# Designing a Nanobody for a Greasy Patch with Charged Edges

## The chemical problem

The target is Regulator of microtubule dynamics protein 1 from Rhodothermus, and the sequence shown may be only one domain of it. The site is a set of helices and connecting loops that offers two kinds of chemistry side by side. Phe166, Phe167, Leu171, Leu174 and Ile175 form a nonpolar surface that rewards burial. Around it lie charged residues: Arg116, Lys126, Arg156, Glu160 and Glu168. A binder must cover the greasy part without leaving the charged groups unanswered.

Target sequence: MRSGKSRLLIVALWLLGAKVGWAQDGLWLAHVDSLWQQGAFEEALALLDDSLQRNPNAAELLWRRSRLRVELGLRARDKERRRGLYRLGLEDARAAIAADSLNSRAYVAAAIAAGRLALVSGPRAKVELARQIRAYIDRALALDPNDDIAYHLRGRWRYEVATLSFFERTLVRLIYGGLPDASLEEAAEDFRRALALRERVVHHLELGRTLLRLGDREGAIHELERALALPPTEPDDTTYQAEARRLLARIR

The binder is a nanobody, numbered sequentially along the chain shown.

Starting binder sequence: QVQLQESGGGLVQAGGSLRLSCAASGRTFSILVMGWFRQAPGKEREFVATIRWIDGSTYYTDSVKGRFTISRDNAKNTVYLQMNSLKPDDTAVYYCAALTGASEGDSMLGWYNYWGQGTQVTVSS

In the starting model, framework residues Phe37, Phe47 and Trp115 cover the target's phenylalanines and their neighbors, while the long CDR3 loop reaches across both greasy and charged ground. Every structure and every binding outcome described here is calculated; none has been measured at the bench. Each design below is compared with the incumbent, the best design so far.

## CDR3 over Phe167, Glu168 and Lys126

The first design makes two swaps in CDR3: tryptophan in place of Leu99 and glutamine in place of Gly110. Leu99 rests against the target's Phe167 and Leu171, while Gly110 only grazes Lys126 and Glu168. If this pair is engineered into the binder, the target is predicted to find it a looser partner, so the incumbent stays. The model gives no reliable placement for either new side chain. Tryptophan may simply be too bulky for leucine's space, but the two swaps cannot be judged separately.

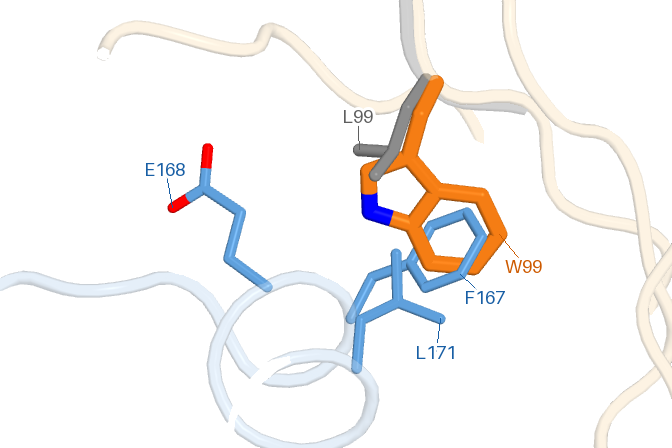
Tryptophan in place of Leu99 (orange, old side chain gray), laid onto the earlier design's pose, with the target's Phe167, Glu168 and Leu171 in blue. These views use one predicted model apiece and draw its polar contacts as dashes; some don't hold up in repeat predictions, and the text doesn't count them.

The next design puts tryptophan in place of Asn113, near the end of CDR3. Asn113 hydrogen-bonds to the target's Ser165 and Glu168 and also lies against Glu168. Under this swap, predicted affinity for the target goes down, and the incumbent is kept. No trustworthy contacts can be read for the new residue. The likely trouble is that tryptophan is much larger and less polar than the asparagine it displaces.

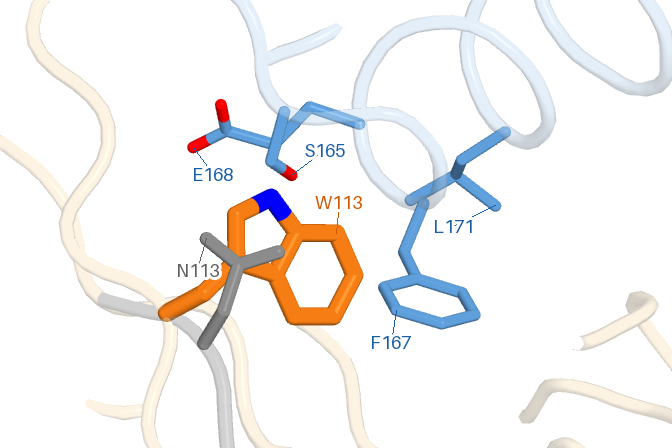
Tryptophan in place of Asn113, with the target's Ser165, Phe167, Glu168 and Leu171.

Another design pairs glycine in place of Ala102 with tyrosine in place of Trp111. Ala102 has only a marginal contact with the target's Leu119 and Lys126. Trp111 does more: it covers Pro123, Lys126 and Glu168, and its backbone hydrogen-bonds to Glu168. Carrying both swaps, the binder is probably weaker than the incumbent, which remains in place. The new arrangement is too uncertain to interpret. Tyrosine's polar hydroxyl may suit this spot less well than tryptophan, though the change at 102 could also contribute.

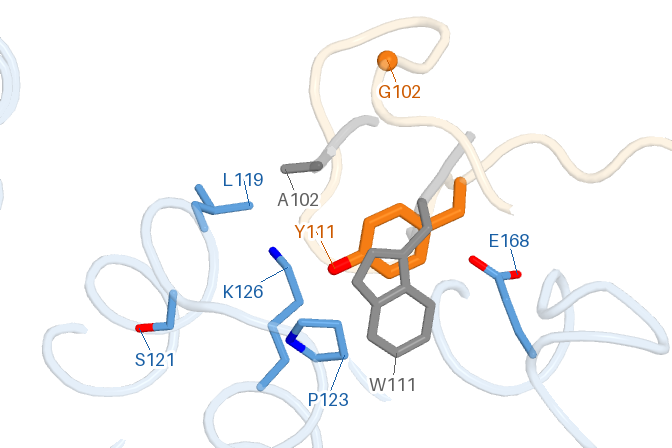
Tyrosine in place of Trp111 and glycine in place of Ala102, with the target's Leu119, Ser121, Pro123, Lys126 and Glu168.

Valine in place of Trp111 tests the same position alone, where the tryptophan covers the target's Pro123, Lys126 and Glu168. Predicted binding by the valine variant trails that of the incumbent, so the swap is dropped. The model leaves valine's position unresolved. A plausible reason is size: valine is nonpolar but far too small to cover what tryptophan covers.

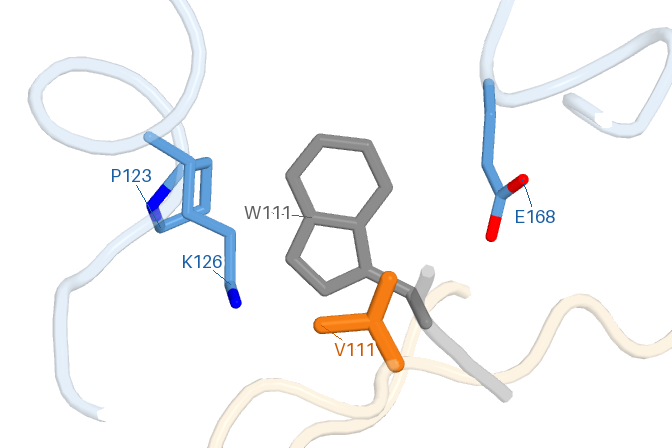
Valine in place of Trp111, laid onto the earlier design's pose, with the target's Pro123, Lys126 and Glu168.

Phenylalanine in place of Leu99 returns to the residue that sits against the target's Phe167 and Leu171, this time with no second swap. Binding of this binder to the target is predicted to drop, and the incumbent stands. Again there is no dependable view of the new contacts. Since phenylalanine is as greasy as leucine, its bulkier, flat ring is the likelier problem.

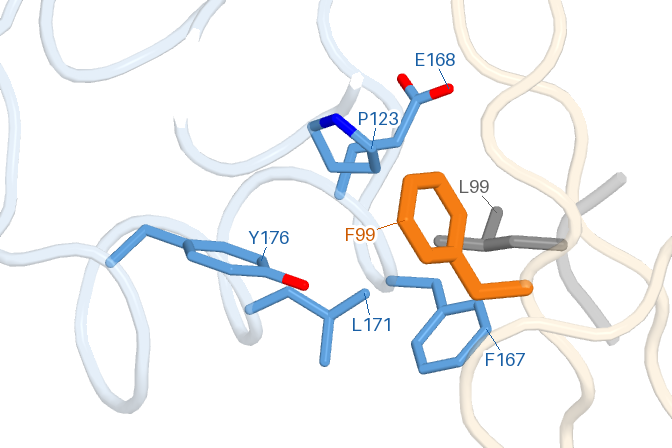
Phenylalanine in place of Leu99, with the target's Pro123, Phe167, Glu168, Leu171 and Tyr176.

## CDR3 beside Arg156 and Ser165

Serine in place of Asp106 removes a negative charge from the middle of CDR3. The aspartate's one listed contact is a hydrogen bond from its backbone to the target's Arg156. With serine here, the predicted association with the target seems to hold at about the same level, so the incumbent is not replaced. Serine keeps no steady contact, and Leu99 loses its hold on Leu171. The contacts do not explain why these losses cost so little.

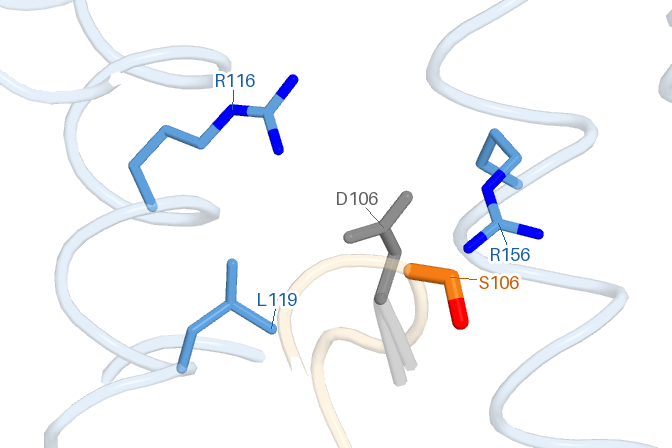
Serine in place of Asp106, with the target's Arg116, Leu119 and Arg156.

Tyrosine in place of Asn113 revisits the asparagine that hydrogen-bonds to the target's Ser165 and Glu168. If this swap is engineered into the binder, the target is expected to find it a looser partner, and the incumbent is retained. The tyrosine cannot be placed with confidence. Tyrosine can form hydrogen bonds, so missing polarity is not a full explanation; its bulk, shared with tryptophan, is the simpler inference.

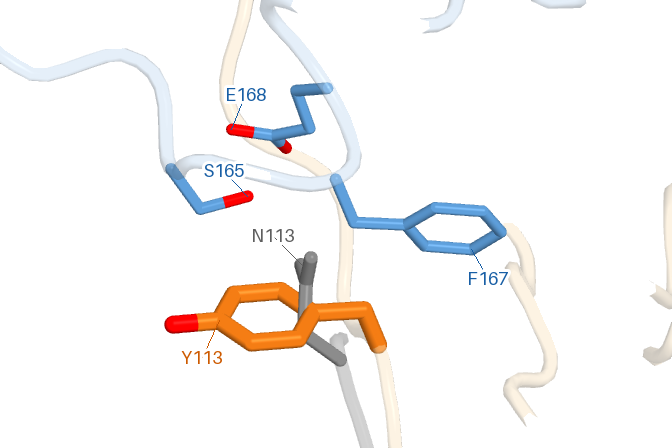
Tyrosine in place of Asn113, with the target's Ser165, Phe167 and Glu168.

## CDR2 and the tip of CDR3

One design combines tryptophan in place of Tyr59, in CDR2, with isoleucine in place of Leu109, in CDR3. Tyr59 leans on the target's Ile175; Leu109 covers Lys126, Glu160 and Leu164. Under this pair, predicted affinity holds roughly steady, and the incumbent remains. Trp59 still meets Ile175. Ile109 keeps Glu160 and Leu164, gives up Lys126, and gains Ala130 and Leu179, while Met108 loses its backbone hydrogen bond to Lys126. Both swaps keep the largely nonpolar character of their positions, which may be why little changes overall.

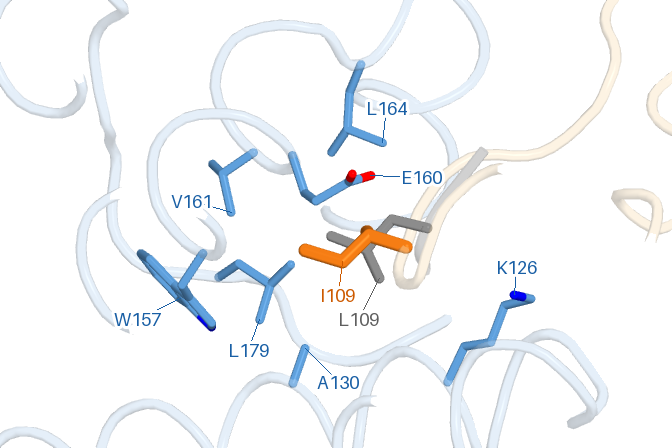
Isoleucine in place of Leu109, with the target's Lys126, Ala130, Trp157, Glu160, Val161, Leu164 and Leu179.

Glutamate in place of Arg52 reverses a charge in CDR2. The arginine has no steady contact with the target. Carrying this swap, the binder is probably a much stronger one than the incumbent, and it becomes the new incumbent. Glu52 hydrogen-bonds to the target's Tyr176 and lies against it. Elsewhere, Phe47 gains Ile175 and Trp111 gains Leu164, while Leu99 loses Leu171 and Trp111 loses its backbone hydrogen bond to Glu168. The likely gain is a polar partner for Tyr176 where there was none.

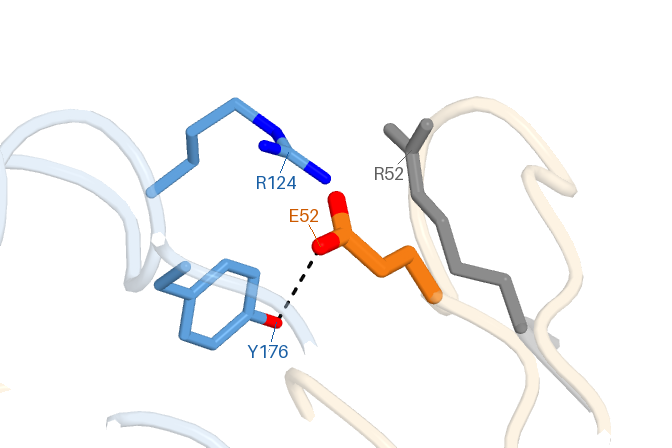
Glutamate in place of Arg52, with the target's Arg124 and Tyr176.

## CDR3 from Leu99 to Trp111

From here, each design carries Glu52. Aspartate in place of Glu104 shortens an acidic side chain that has no steady contact with the target. Predicted binding by this variant closely resembles that of the incumbent, which is kept. The aspartate makes no steady contact either. With the charge preserved and no contact at stake, a level result is unsurprising.

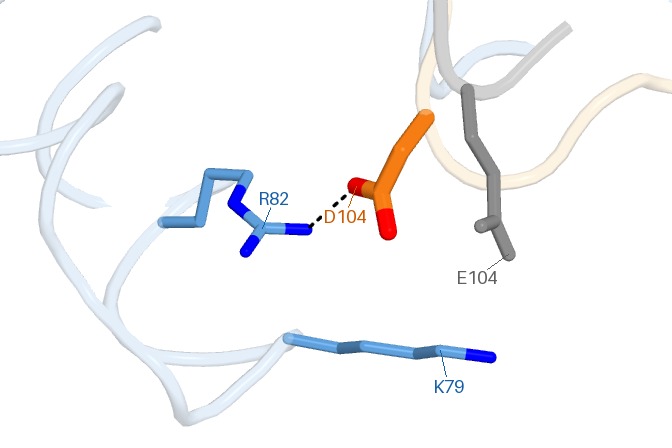
Aspartate in place of Glu104, with the target's Lys79 and Arg82.

Proline in place of Leu99 changes a residue that, in this incumbent, rests against the target's Phe167 and Glu168. Binding to the target is predicted to drop sharply, and the incumbent stays. The model offers no reliable contacts for the proline. It is smaller than leucine and stiffens the backbone, and either property could disturb this part of the loop.

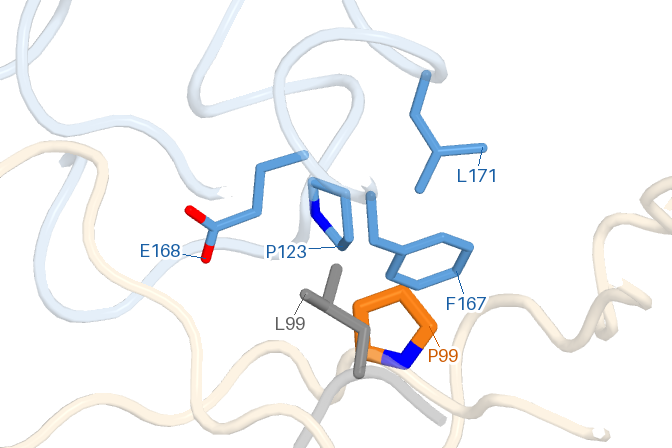
Proline in place of Leu99, with the target's Pro123, Phe167, Glu168 and Leu171.

Leucine in place of Trp111 is a nonpolar swap at a residue that now covers the target's Pro123, Lys126, Leu164, Glu168 and Val172. With leucine, the predicted association seems to hold at about the incumbent's level, so the tryptophan is kept. Leu111 still covers Pro123 and Lys126, and its backbone hydrogen-bonds to Glu168; nearby, Leu109 gains Val161. Leucine is larger than valine and, unlike tyrosine, wholly nonpolar, which may be why it is tolerated.

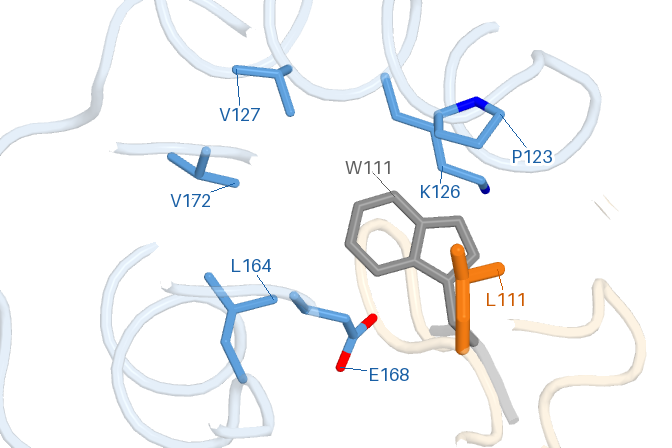
Leucine in place of Trp111, with the target's Pro123, Lys126, Val127, Leu164, Glu168 and Val172.

Glutamine in place of Leu109 puts a polar side chain where leucine covers the target's Lys126, Glu160 and Leu164. If this swap is engineered into the binder, the target is predicted to find it a nearly unchanged partner, and the incumbent stays. Yet Gln109 has no steady contact, Ser107 loses its hydrogen bond to Glu160, and Met108 loses its packing against Trp157 and Glu160. From such losses alone one would have expected a drop in predicted affinity, so the contacts do not account for this result.

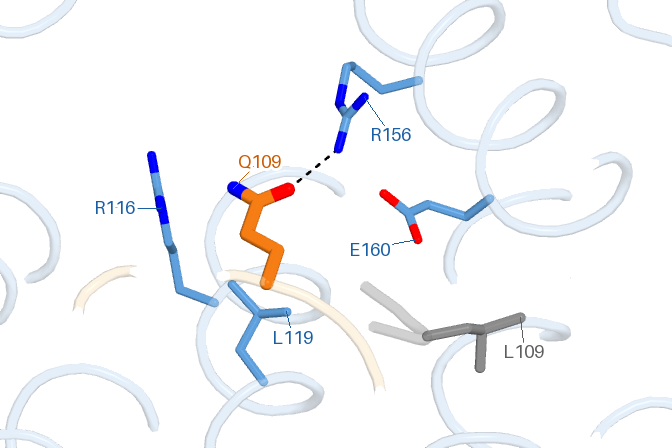
Glutamine in place of Leu109, with the old binder laid onto the new pose and the target's Arg116, Leu119, Glu160 and Arg156.

## CDR3 near Leu119

Aspartate in place of Gly101 adds a charged side chain where the glycine has no steady contact. Under this swap, predicted affinity goes up, and the design becomes the incumbent. Asp101 only skims the target's Leu119, and Trp111 loses Val172, so the contacts do not explain the gain. The added negative charge may favor the basic residues on this side of the target, but that is a tentative reading.

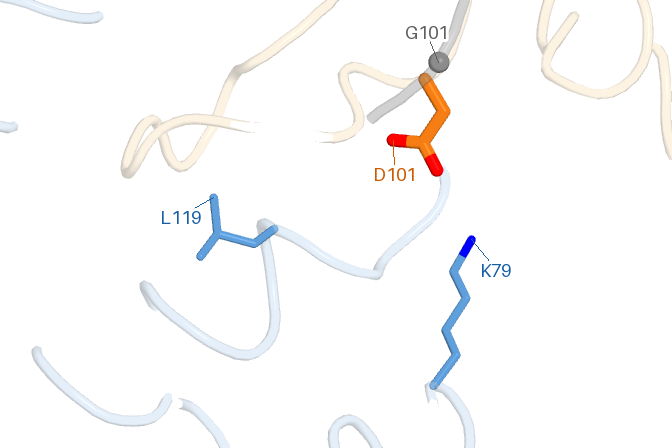
Aspartate in place of Gly101, with the target's Lys79 and Leu119.

With Glu52 and Asp101 both in place, the next design combines aspartate in place of Glu104 with leucine in place of Gly105. Glu104 has no steady contact, and Gly105 just reaches the target's Leu119. Carrying both swaps, the binder is probably stronger than the incumbent, and it takes over that role. Asp104 still makes no steady contact, and Leu105 touches Leu119 as lightly as glycine did; Leu109 gains Val127. The 104 swap alone was level in an earlier background, which hints at leucine's added nonpolar bulk, but the pair is not separated here.

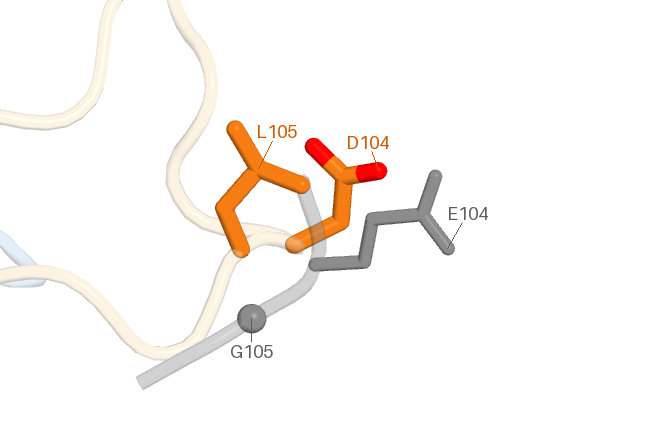
Leucine in place of Gly105 and aspartate in place of Glu104, with no target residue close enough to be drawn.

## The finished interface

The last incumbent is the best design overall, and it is predicted to bind much more strongly than the starting binder. It carries Glu52, Asp101, Asp104 and Leu105.

Final binder sequence: QVQLQESGGGLVQAGGSLRLSCAASGRTFSILVMGWFRQAPGKEREFVATIEWIDGSTYYTDSVKGRFTISRDNAKNTVYLQMNSLKPDDTAVYYCAALTDASDLDSMLGWYNYWGQGTQVTVSS

In its model, Tyr59 hydrogen-bonds to the target's Arg124, and Asp106 forms a salt bridge with Arg116.

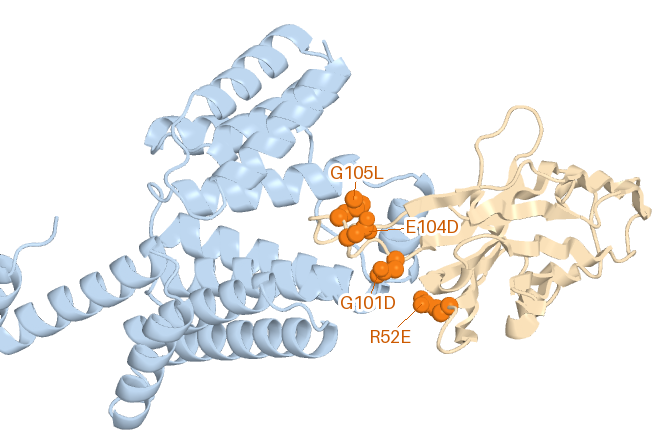
The whole final complex, with the target in pale blue, the binder in pale orange, and the side chains that differ from the start as orange spheres.

## What this target wants from a binder

The predictions favor a nonpolar core: Phe37, Phe47 and Trp115 over the target's phenylalanines and nearby helix residues, though none of these three was varied. Position 99 calls for leucine; phenylalanine and proline are each predicted to fall short, as is tryptophan when paired with a change at 110. Position 113 favors compact, polar asparagine facing Ser165 and Glu168, and large aromatics are best avoided there.

Position 111 wants a large nonpolar side chain. Tryptophan and leucine are predicted to serve about equally, valine falls short, and tyrosine fares worse alongside a change at 102. Position 109 is more forgiving, since glutamine alone and isoleucine in a pair both stay level. Serine is tolerated at 106, although aspartate can pair with Arg116.

The clearest single predicted gain is glutamate at 52, facing Tyr176. Aspartate at 101 is also predicted to help, for reasons the contacts leave open. Leucine at 105 with aspartate at 104 is favored as a pair, with the credit undivided.